# Reading an Interface Between a Minibinder and a Roadblock/LAMTOR2 Domain Protein

The target is a Roadblock/LAMTOR2 domain-containing protein from an unclassified *Aquimarina*, and the binder is a 72-residue helical minibinder.

Target sequence: MSEKTPLQLDKVLEDTGADAALLLDLEGNVISASHVDYEQNIAAMVQMIYAMGSDLSQDLKNGELEQLLVKASAGFFVVNKHGEDAIIVIFSKEVSKIGRCLKMINTL

Starting design: MSPKMRKTLADFKKMINYLPTDELEIFVKHHKAKLAKLEKQGASEDAQMETRNKVKIGEKVLAKRKAEEANN

Modelled complex:
């Protein structure tokens, strides 16, 4: 049961300037997707990365994982915990948008 | 096993089917390391059981994939 109004991914893209967005639960199931091809495969890989990052953060005594930024030469994606039960991901081909994307995704 | 854990493991089994084999191998290795750590720390029975079952599920999927690849 959702306790909140579902996140509107098209609005997220408008606000962040990102190219694509994906919302998944903590087990890697796709809740919604906007402009993402192979969303189920990408969600599985994101869940894997999130789980490993979370375990590492706990091992380092940094606490609960809140955000990952994966920056590459031709783009980036940002993975945020969203509420208690979800993970939001945004993708962009414009590295110059990192600051805006990080700032705006934290407001969701 | 609780209904919540049964659902978690069912979701895990579904999710890993979307991982390519090399990524699944890495993820299974991760869960094996996590299990060893949880056992050493004396973590809750539920945490150990969940992680142990994730290892078993992952190993089973990998074994099936490797058998199918050997037939090609």
């Amino acid at each position: 049961m959702s306790e909140k109004t579902p996140l509107q991914l098209d609005k997220v893209l408008e606000d962040t300037g990102a190219d694509a967005a994906l919302l998944l639960d903590l087990e890697g199931n796709v809740i919604s997707a906007s402009h993402v091809d192979y969303e189920q495969n990408i969600a599985a890989m994101v869940q894997m990365i999130y789980a490993m990052g979370s375990d590492l953060s706990q091992d380092l005594k940094n606490g609960e994982l809140e955000q990952l930024l994966v920056k590459a030469s031709a783009g980036f994606f940002v993975v945020n915990k969203h509420g208690e039960d979800a993970i939001i991901v945004i993708f962009s081909k414009e590295v110059s948008k990192i600051g805006r994307c990080l700032k705006m995704i934290n407001t969701l | 096993m609780s209904p919540k854990m049964r659902k978690t493991l069912a979701d895990f089994k579904k999710m890993i089917n979307y991982l390519p084999t090399d990524e699944l191998e890495i993820f299974v290795k991760h869960h094996k390391a996590k299990l060893a750590k949880l056992e050493k720390q004396g973590a809750s029975e539920d945490a150990q059981m969940e992680t142990r079952n994730k290892v078993k599920i992952g190993e089973k999927v990998l074994a099936k994939r490797k058998a199918e690849e050997a037939n090609n």

The structures and outcomes below were all computed by a structure prediction model, and no experiment has confirmed any of them.

In the starting model, the binder lay mainly along a target helix running from Gln40 to Asp59. Near the start of that helix, the binder's Tyr18 lay against Gln40 and Asn41, hydrogen-bonding to Gln40, while its backbone hydrogen-bonded to Asn41. The binder's Met15 and Leu19 covered the target's Ala44, and Leu19 also reached Met45. The binder's second helix then followed the target helix: Glu23 lay on Met48, Phe27 on Met48, Ala51 and Met52, and His30 on Met52 and Asp55, with a hydrogen bond to Asp55. Farther along, the binder's Lys34 and Lys37 formed salt bridges with the target's Asp55 and Asp59. Off to one side, the binder's Asp11 sat against Glu27 in a target loop, one acid beside another.

The surface is therefore polar at one end, oily in the middle and acidic at the other end. Each trial below was built on the running best, the best design found up to that point.

## Trial 1: Met15Leu + Asp22Ser + His30Tyr

Three binder positions changed together. Met15 touched the target's Ala44, Asp22 had no steady contact, and His30 lay on Met52 and Asp55 while hydrogen-bonding to Asp55. Against the starting design, the set was predicted to be harmful, so the running best stayed as it was. The variant's placement was too uncertain for its contacts to be read, so the loss cannot be assigned to any one substitution.

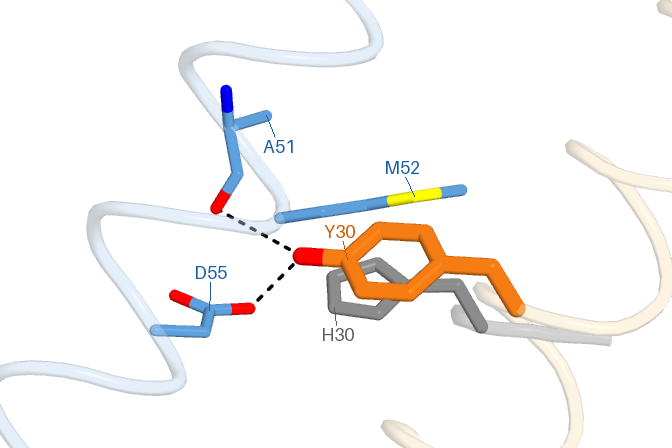
Close-up of His30Tyr, with the target's Ala51, Met52 and Asp55 drawn; the old side chain is gray, the new one orange and the target's residues blue. These views use one predicted model apiece and draw its polar contacts as dashes; a bond that most other predictions lack is treated as absent in the text.

## Trial 2: Phe27Tyr

The binder's Phe27, in the middle of helix 2, lay across the target's Met48, Ala51 and Met52. Replacing it with tyrosine was predicted to be helpful, and the substitution was carried forward. Tyr27 kept its contacts with Met48 and Met52, gave up the one with Ala51, and gained a hydrogen bond to Gln47. The likely reason is that tyrosine keeps an aromatic ring for the methionines and adds a hydroxyl for the polar neighbor.

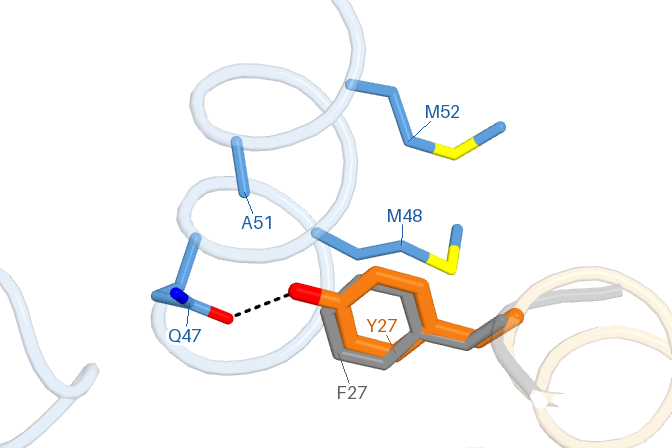
Close-up of Phe27Tyr, with the target's Gln47, Met48, Ala51 and Met52 drawn.

## Trial 3: Leu19Thr

The binder's Leu19, in the loop between its first two helices, rested on the target's Ala44 and Met45. Threonine here was predicted to be strongly harmful relative to the running best, and Leu19 was kept. The model no longer placed the binder reliably, so no new contacts can be described. Threonine is smaller and more polar than leucine, which probably suits this oily patch poorly.

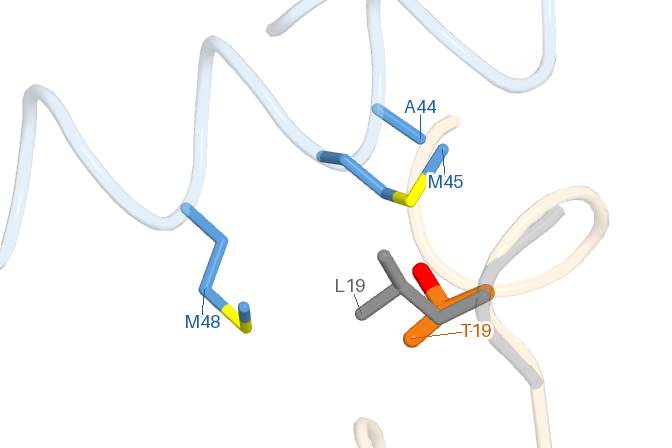
Close-up of Leu19Thr, with the variant laid onto the earlier design's pose and the target's Ala44, Met45 and Met48 drawn.

## Trial 4: Tyr27Ile

This trial returned to binder position 27, where Tyr27 now touched Met48 and Met52 and hydrogen-bonded to the target's Gln47. Isoleucine was predicted to be strongly harmful, and the running best kept its tyrosine. The variant's pose was again unreliable. Isoleucine is oily but has neither an aromatic ring nor a hydrogen-bonding group, so oiliness alone was probably not enough here.

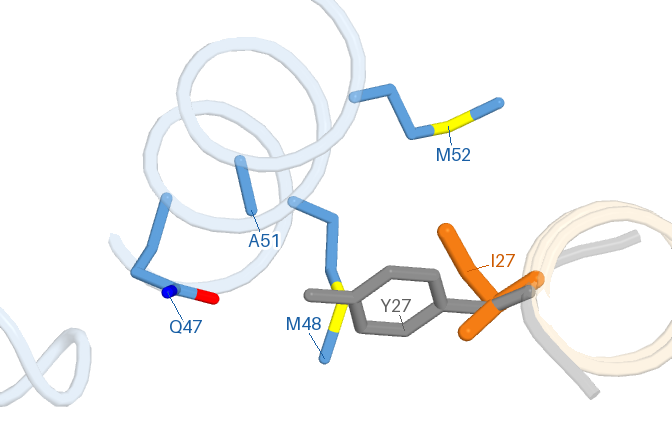
Close-up of Tyr27Ile, with the target's Gln47, Met48, Ala51 and Met52 drawn.

## Trial 5: Glu23Met

The binder's Glu23, near the start of helix 2, lay against the target's Met45 and Met48. Changing it to methionine was predicted to be strongly helpful, and Met23 joined the running best. The new side chain touched the same two methionines, while the binder's Pro20 now reached Met45 and its Ile26 reached Met48. An uncharged, oily side chain probably suits this patch better than a charged one.

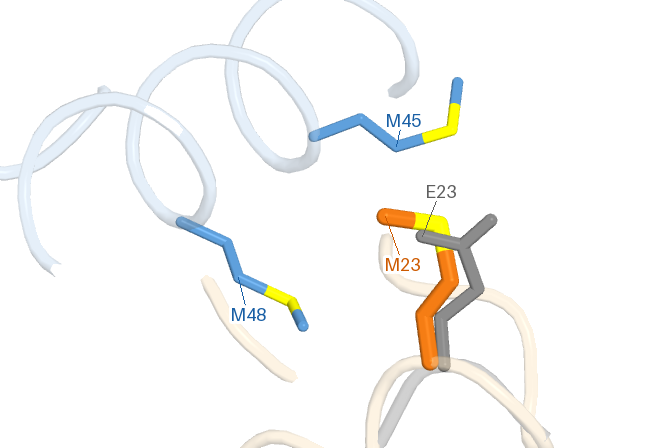
Close-up of Glu23Met, with the target's Met45 and Met48 drawn.

## Trial 6: Asp11Lys

The binder's Asp11, on helix 1, sat close to the target's Glu27, and both carry negative charge. The switch to lysine was predicted to be harmless, neither better nor worse than the running best, and it was not carried forward. Lys11 formed a salt bridge with the target's Asp25 and stayed against Glu27, while its backbone hydrogen-bonded to Asn29. Elsewhere, the binder's Met15 reached Glu27 and Gly28, and its Lys54 paired with Glu27. The contacts do not explain why so many additions brought no predicted gain.

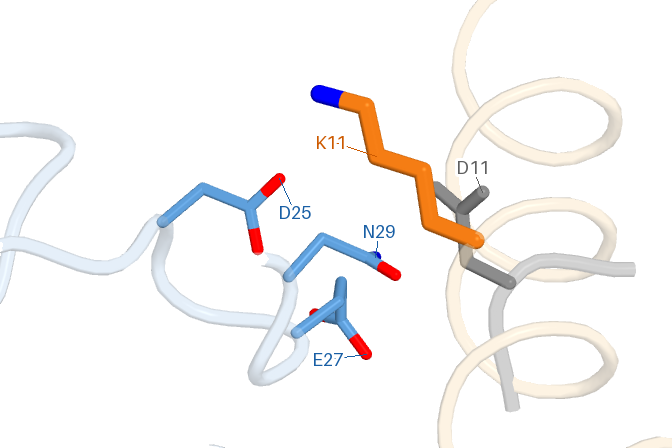
Close-up of Asp11Lys, with the target's Asp25, Glu27 and Asn29 drawn.

## Trial 7: Tyr27Phe + Lys34Glu + Lys37Arg

In the running best, the binder's Tyr27 hydrogen-bonded to Gln47 and covered Met48 and Met52, while Lys34 and Lys37 paired with the target's Asp55 and Asp59. The combined change was predicted to be strongly harmful and was dropped. Phe27 touched Met48 and Ala51 without the hydrogen bond, Glu34 sat near the like-charged Asp55, and Arg37 kept its salt bridge with Asp59. Repulsion at position 34 may have contributed, but the trial does not separate the three.

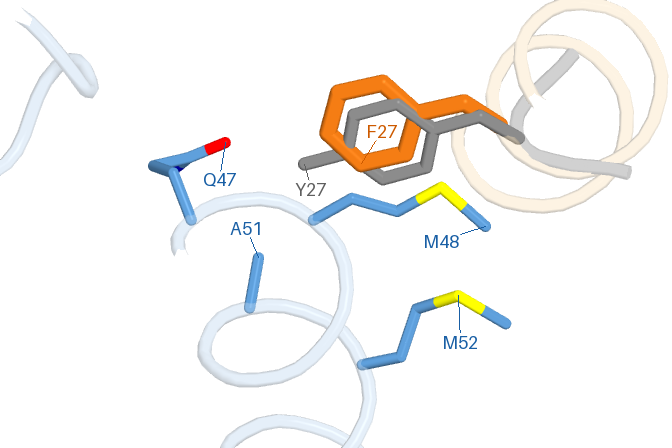
Close-up of Tyr27Phe, with the target's Gln47, Met48, Ala51 and Met52 drawn.

## Trial 8: Met23Gln

The binder's Met23 lay on the target's Met45 and Met48. Glutamine in its place was predicted to be harmful, and the running best kept methionine. Gln23 still touched both methionines, but the binder's Pro20 lost Met45 and its Ile26 lost Met48. Glutamine is similar in length to methionine but polar, so polarity is the likelier problem.

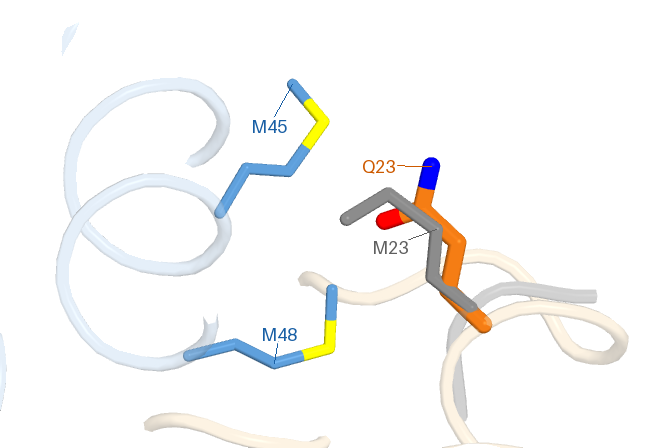
Close-up of Met23Gln, with the target's Met45 and Met48 drawn.

## Trial 9: Tyr18Met + Lys34Gln + Lys37Arg

The binder's Tyr18 lay on Gln40 and Asn41, with a side-chain hydrogen bond to Gln40 and a backbone one to Asn41. Lys34 and Lys37 held the target's Asp55 and Asp59. Together, the three substitutions were predicted to be strongly harmful, and the running best did not change. No dependable pose emerged, so the trial cannot show which change mattered most.

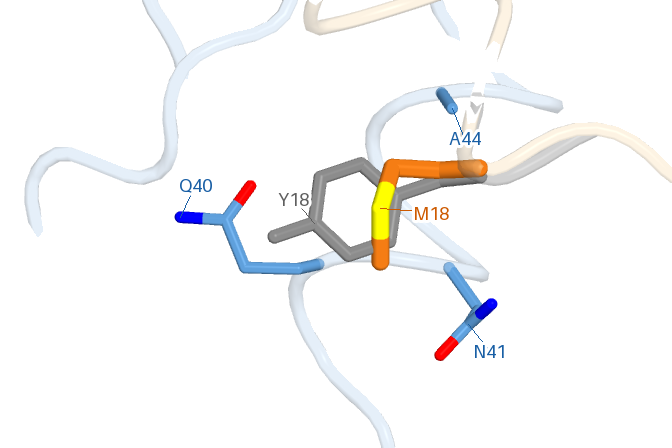
Close-up of Tyr18Met, with the target's Gln40, Asn41 and Ala44 drawn.

## Trial 10: Tyr18His

Here binder position 18 was changed alone, from the same tyrosine contacts with Gln40 and Asn41. Histidine was predicted to be harmful, and Tyr18 remained in the running best. His18 kept both hydrogen bonds, including the backbone one to Asn41, but its side chain no longer lay against Asn41. Histidine's smaller ring probably covers less of this surface.

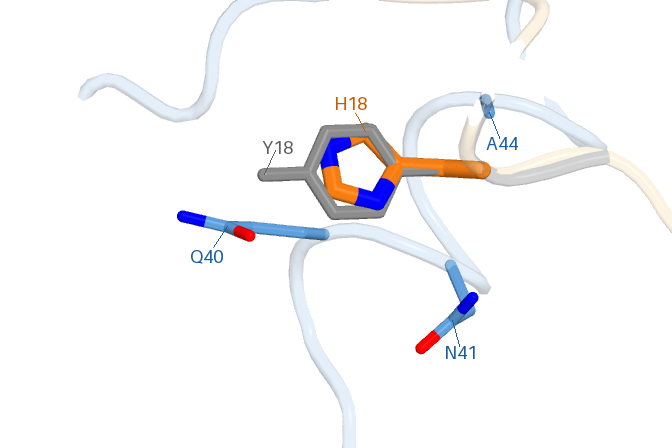
Close-up of Tyr18His, with the target's Gln40, Asn41 and Ala44 drawn.

## Trial 11: Met15Tyr + Tyr18Glu + Leu19Met

These three binder residues sit close together. Met15 touched Ala44, Tyr18 engaged Gln40 and Asn41, and Leu19 covered Ala44, Met45 and Met48. Changing them all was predicted to be strongly harmful, and the running best was retained. The binder's position became unreliable, leaving no contacts to compare and no way to divide the blame.

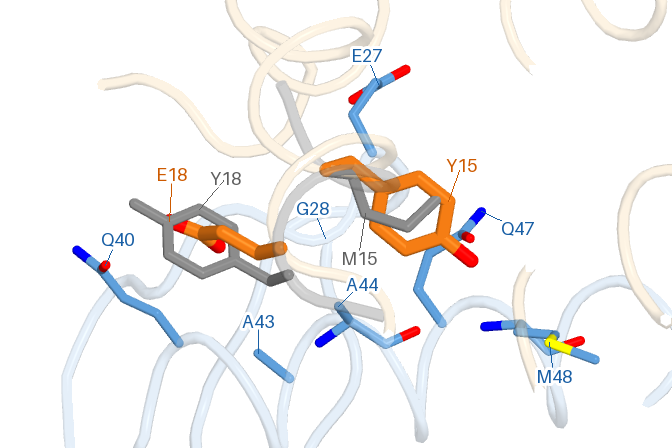
Close-up of Met15Tyr and Tyr18Glu, with the variant laid onto the earlier design's pose and the target's Glu27, Gly28, Gln40, Ala43, Ala44, Gln47 and Met48 drawn.

## Trial 12: Asp11Asn + Leu19Ile + Tyr27Gln

The binder's Asp11 sat by Glu27, Leu19 covered Ala44, Met45 and Met48, and Tyr27 joined Gln47, Met48 and Met52. The trio was predicted to be strongly harmful and went no further. Asn11 hydrogen-bonded to the backbone of Glu27, and Ile19 kept all three of leucine's contacts. Gln27, however, retained only Met48, and the binder's Tyr18 lost its hydrogen bond to Gln40. The missing aromatic ring at position 27 is a plausible cause, though not an isolated one.

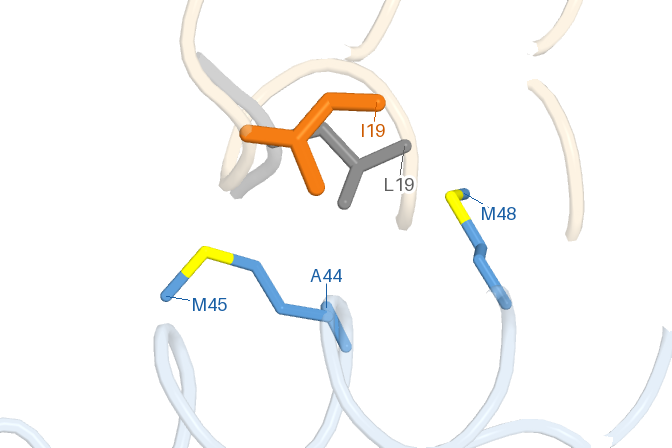
Close-up of Leu19Ile, with the target's Ala44, Met45 and Met48 drawn.

## Trial 13: Asp11Lys + Phe12Tyr + Met23Trp

Asp11 lay beside the target's Glu27, Phe12 had no steady target contact, and Met23 covered Met45 and Met48. This combination was predicted to be helpful, and all three substitutions entered the running best. Trp23 added Ile49 to the two methionines, Lys11 stayed against Glu27 with a backbone hydrogen bond to Asn29, and Tyr12 only grazed Glu27. The binder's Thr8 also reached Glu27, and Met15 reached Glu27 and Gly28. Tryptophan's large, oily surface may account for part of the gain, but the three were not tested apart on this background.

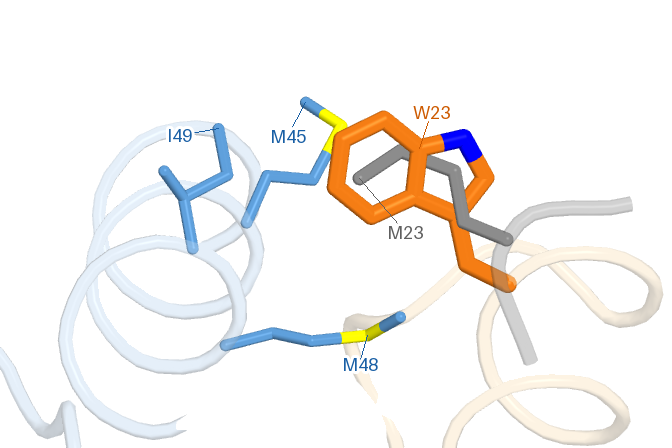
Close-up of Met23Trp, with the target's Met45, Met48 and Ile49 drawn.

## Trial 14: Met15Tyr

The binder's Met15 now touched the target's Glu27, Gly28 and Ala44. Tyrosine was predicted to be strongly harmful, so methionine stayed. Tyr15 kept those contacts and added Gln47, including a hydrogen bond, while the binder's Thr8 lost Glu27. The contacts do not account for so large a loss, a reminder that more contacts need not mean a better design.

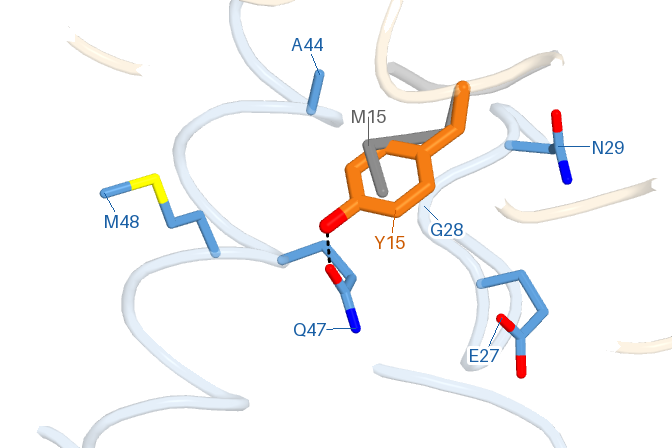
Close-up of Met15Tyr, with the target's Glu27, Gly28, Asn29, Ala44, Gln47 and Met48 drawn.

## Trial 15: Lys34Tyr

The binder's Lys34 lay against the target's Asp55 and formed a salt bridge with it. Tyrosine was predicted to be harmful, and the running best kept lysine. Tyr34 still touched Asp55, but without the salt bridge. Losing a positive charge beside an acid is the likely reason.

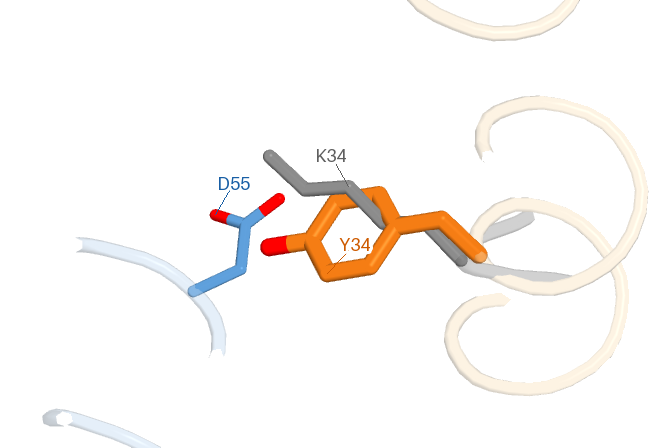
Close-up of Lys34Tyr, with the target's Asp55 drawn.

## Trial 16: Lys54Gly

The binder's Lys54, on helix 3, reached across to form a salt bridge with the target's Glu27. Glycine was predicted to be strongly harmful, and Lys54 was kept. Gly54 made no steady contact, and the binder's Tyr27 lost both its hydrogen bond to Gln47 and its contact with Met52. The lost charge pairing probably contributed, though glycine can also loosen a helix.

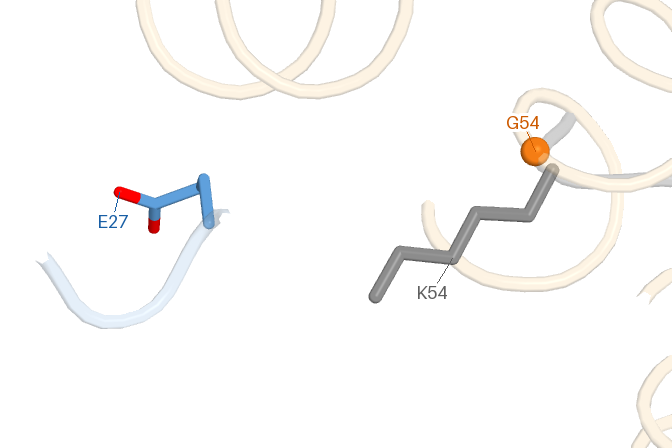
Close-up of Lys54Gly, with the target's Glu27 drawn.

## Trial 17: Trp23Leu

The binder's Trp23 covered the target's Met45, Met48 and Ile49. Leucine was predicted to be harmful, and tryptophan remained in the running best. Leu23 kept the two methionines but lost Ile49, and the binder's Pro20 no longer reached Met45. Leucine is oily but smaller, so it probably covers too little of the patch.

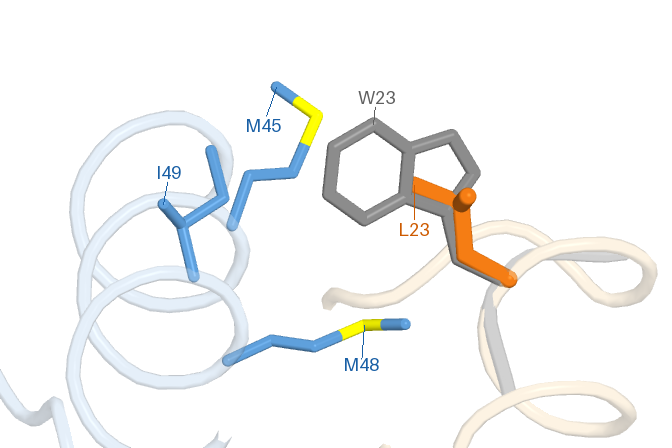
Close-up of Trp23Leu, with the target's Met45, Met48 and Ile49 drawn.

## Trial 18: Lys11His + Pro20Trp + Lys37His

The binder's Lys11 lay on Glu27 with a backbone hydrogen bond to Asn29, Pro20 touched Met45, and Lys37 paired with Asp59. The set was predicted to be strongly harmful and was not adopted. His11 kept Glu27 but lost the backbone bond, Trp20 still met Met45, and His37 was left at the edge of Asp59 without a salt bridge. Histidine is mostly uncharged at neutral pH, which may have weakened the acidic end, but the effects remain entangled.

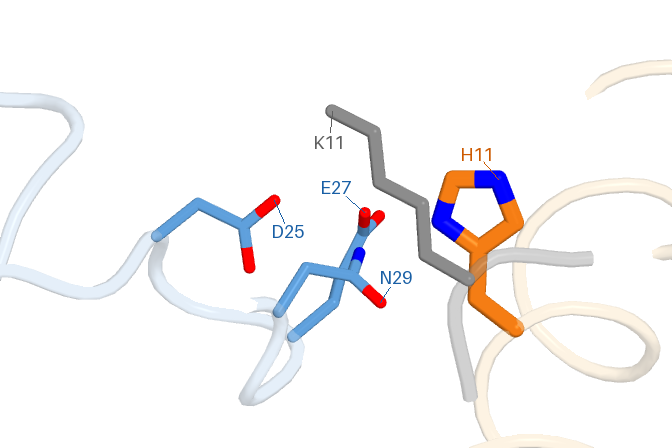
Close-up of Lys11His, with the target's Asp25, Glu27 and Asn29 drawn.

## The best design

The overall best was the design from Trial 13. It differs from the start by Asp11Lys, Phe12Tyr, Glu23Trp and Phe27Tyr, and was predicted to be far better than the starting design.

Final design: MSPKMRKTLAKYKKMINYLPTDWLEIYVKHHKAKLAKLEKQGASEDAQMETRNKVKIGEKVLAKRKAEEANN

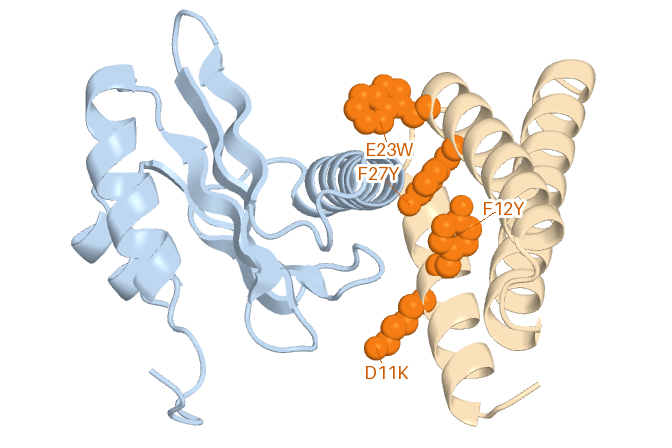
The whole final complex, with the target in pale blue, the binder in pale orange and the side chains that differ from the start shown as orange spheres.

## What this target wants from a binder

The predictions favor a broad, oily side chain at binder position 23, facing the target's Met45, Met48 and Ile49. Methionine was better than glutamate or glutamine there, and tryptophan was better than leucine. Tryptophan's advantage over methionine is less certain, because it arrived with two other changes.

At position 27 they favor tyrosine, which pairs an aromatic ring for Met48 and Met52 with a hydrogen bond to Gln47. Phenylalanine was weaker and isoleucine much weaker. At position 18 tyrosine is again favored, and histidine did not replace it even with its hydrogen bonds intact.

Positions 15 and 19 line the target's Ala44. Methionine is favored at 15, where tyrosine did badly despite extra contacts. Leucine is favored at 19, where threonine did badly; isoleucine and methionine there were tried only within failing groups.

Near the target's acids, the predictions favor positive charge: Lys34 by Asp55 and Lys54 by Glu27. Lys37 by Asp59 fits the same pattern but was never tested alone, and neither was His30 beside Asp55. Position 11 is more forgiving, since changing aspartate to lysine there made no predicted difference by itself.

What to avoid, then, is polar or undersized side chains over the methionine patch and the loss of lysines facing acids. A negative charge beside Asp55 is also suspect, though it was tried only in company.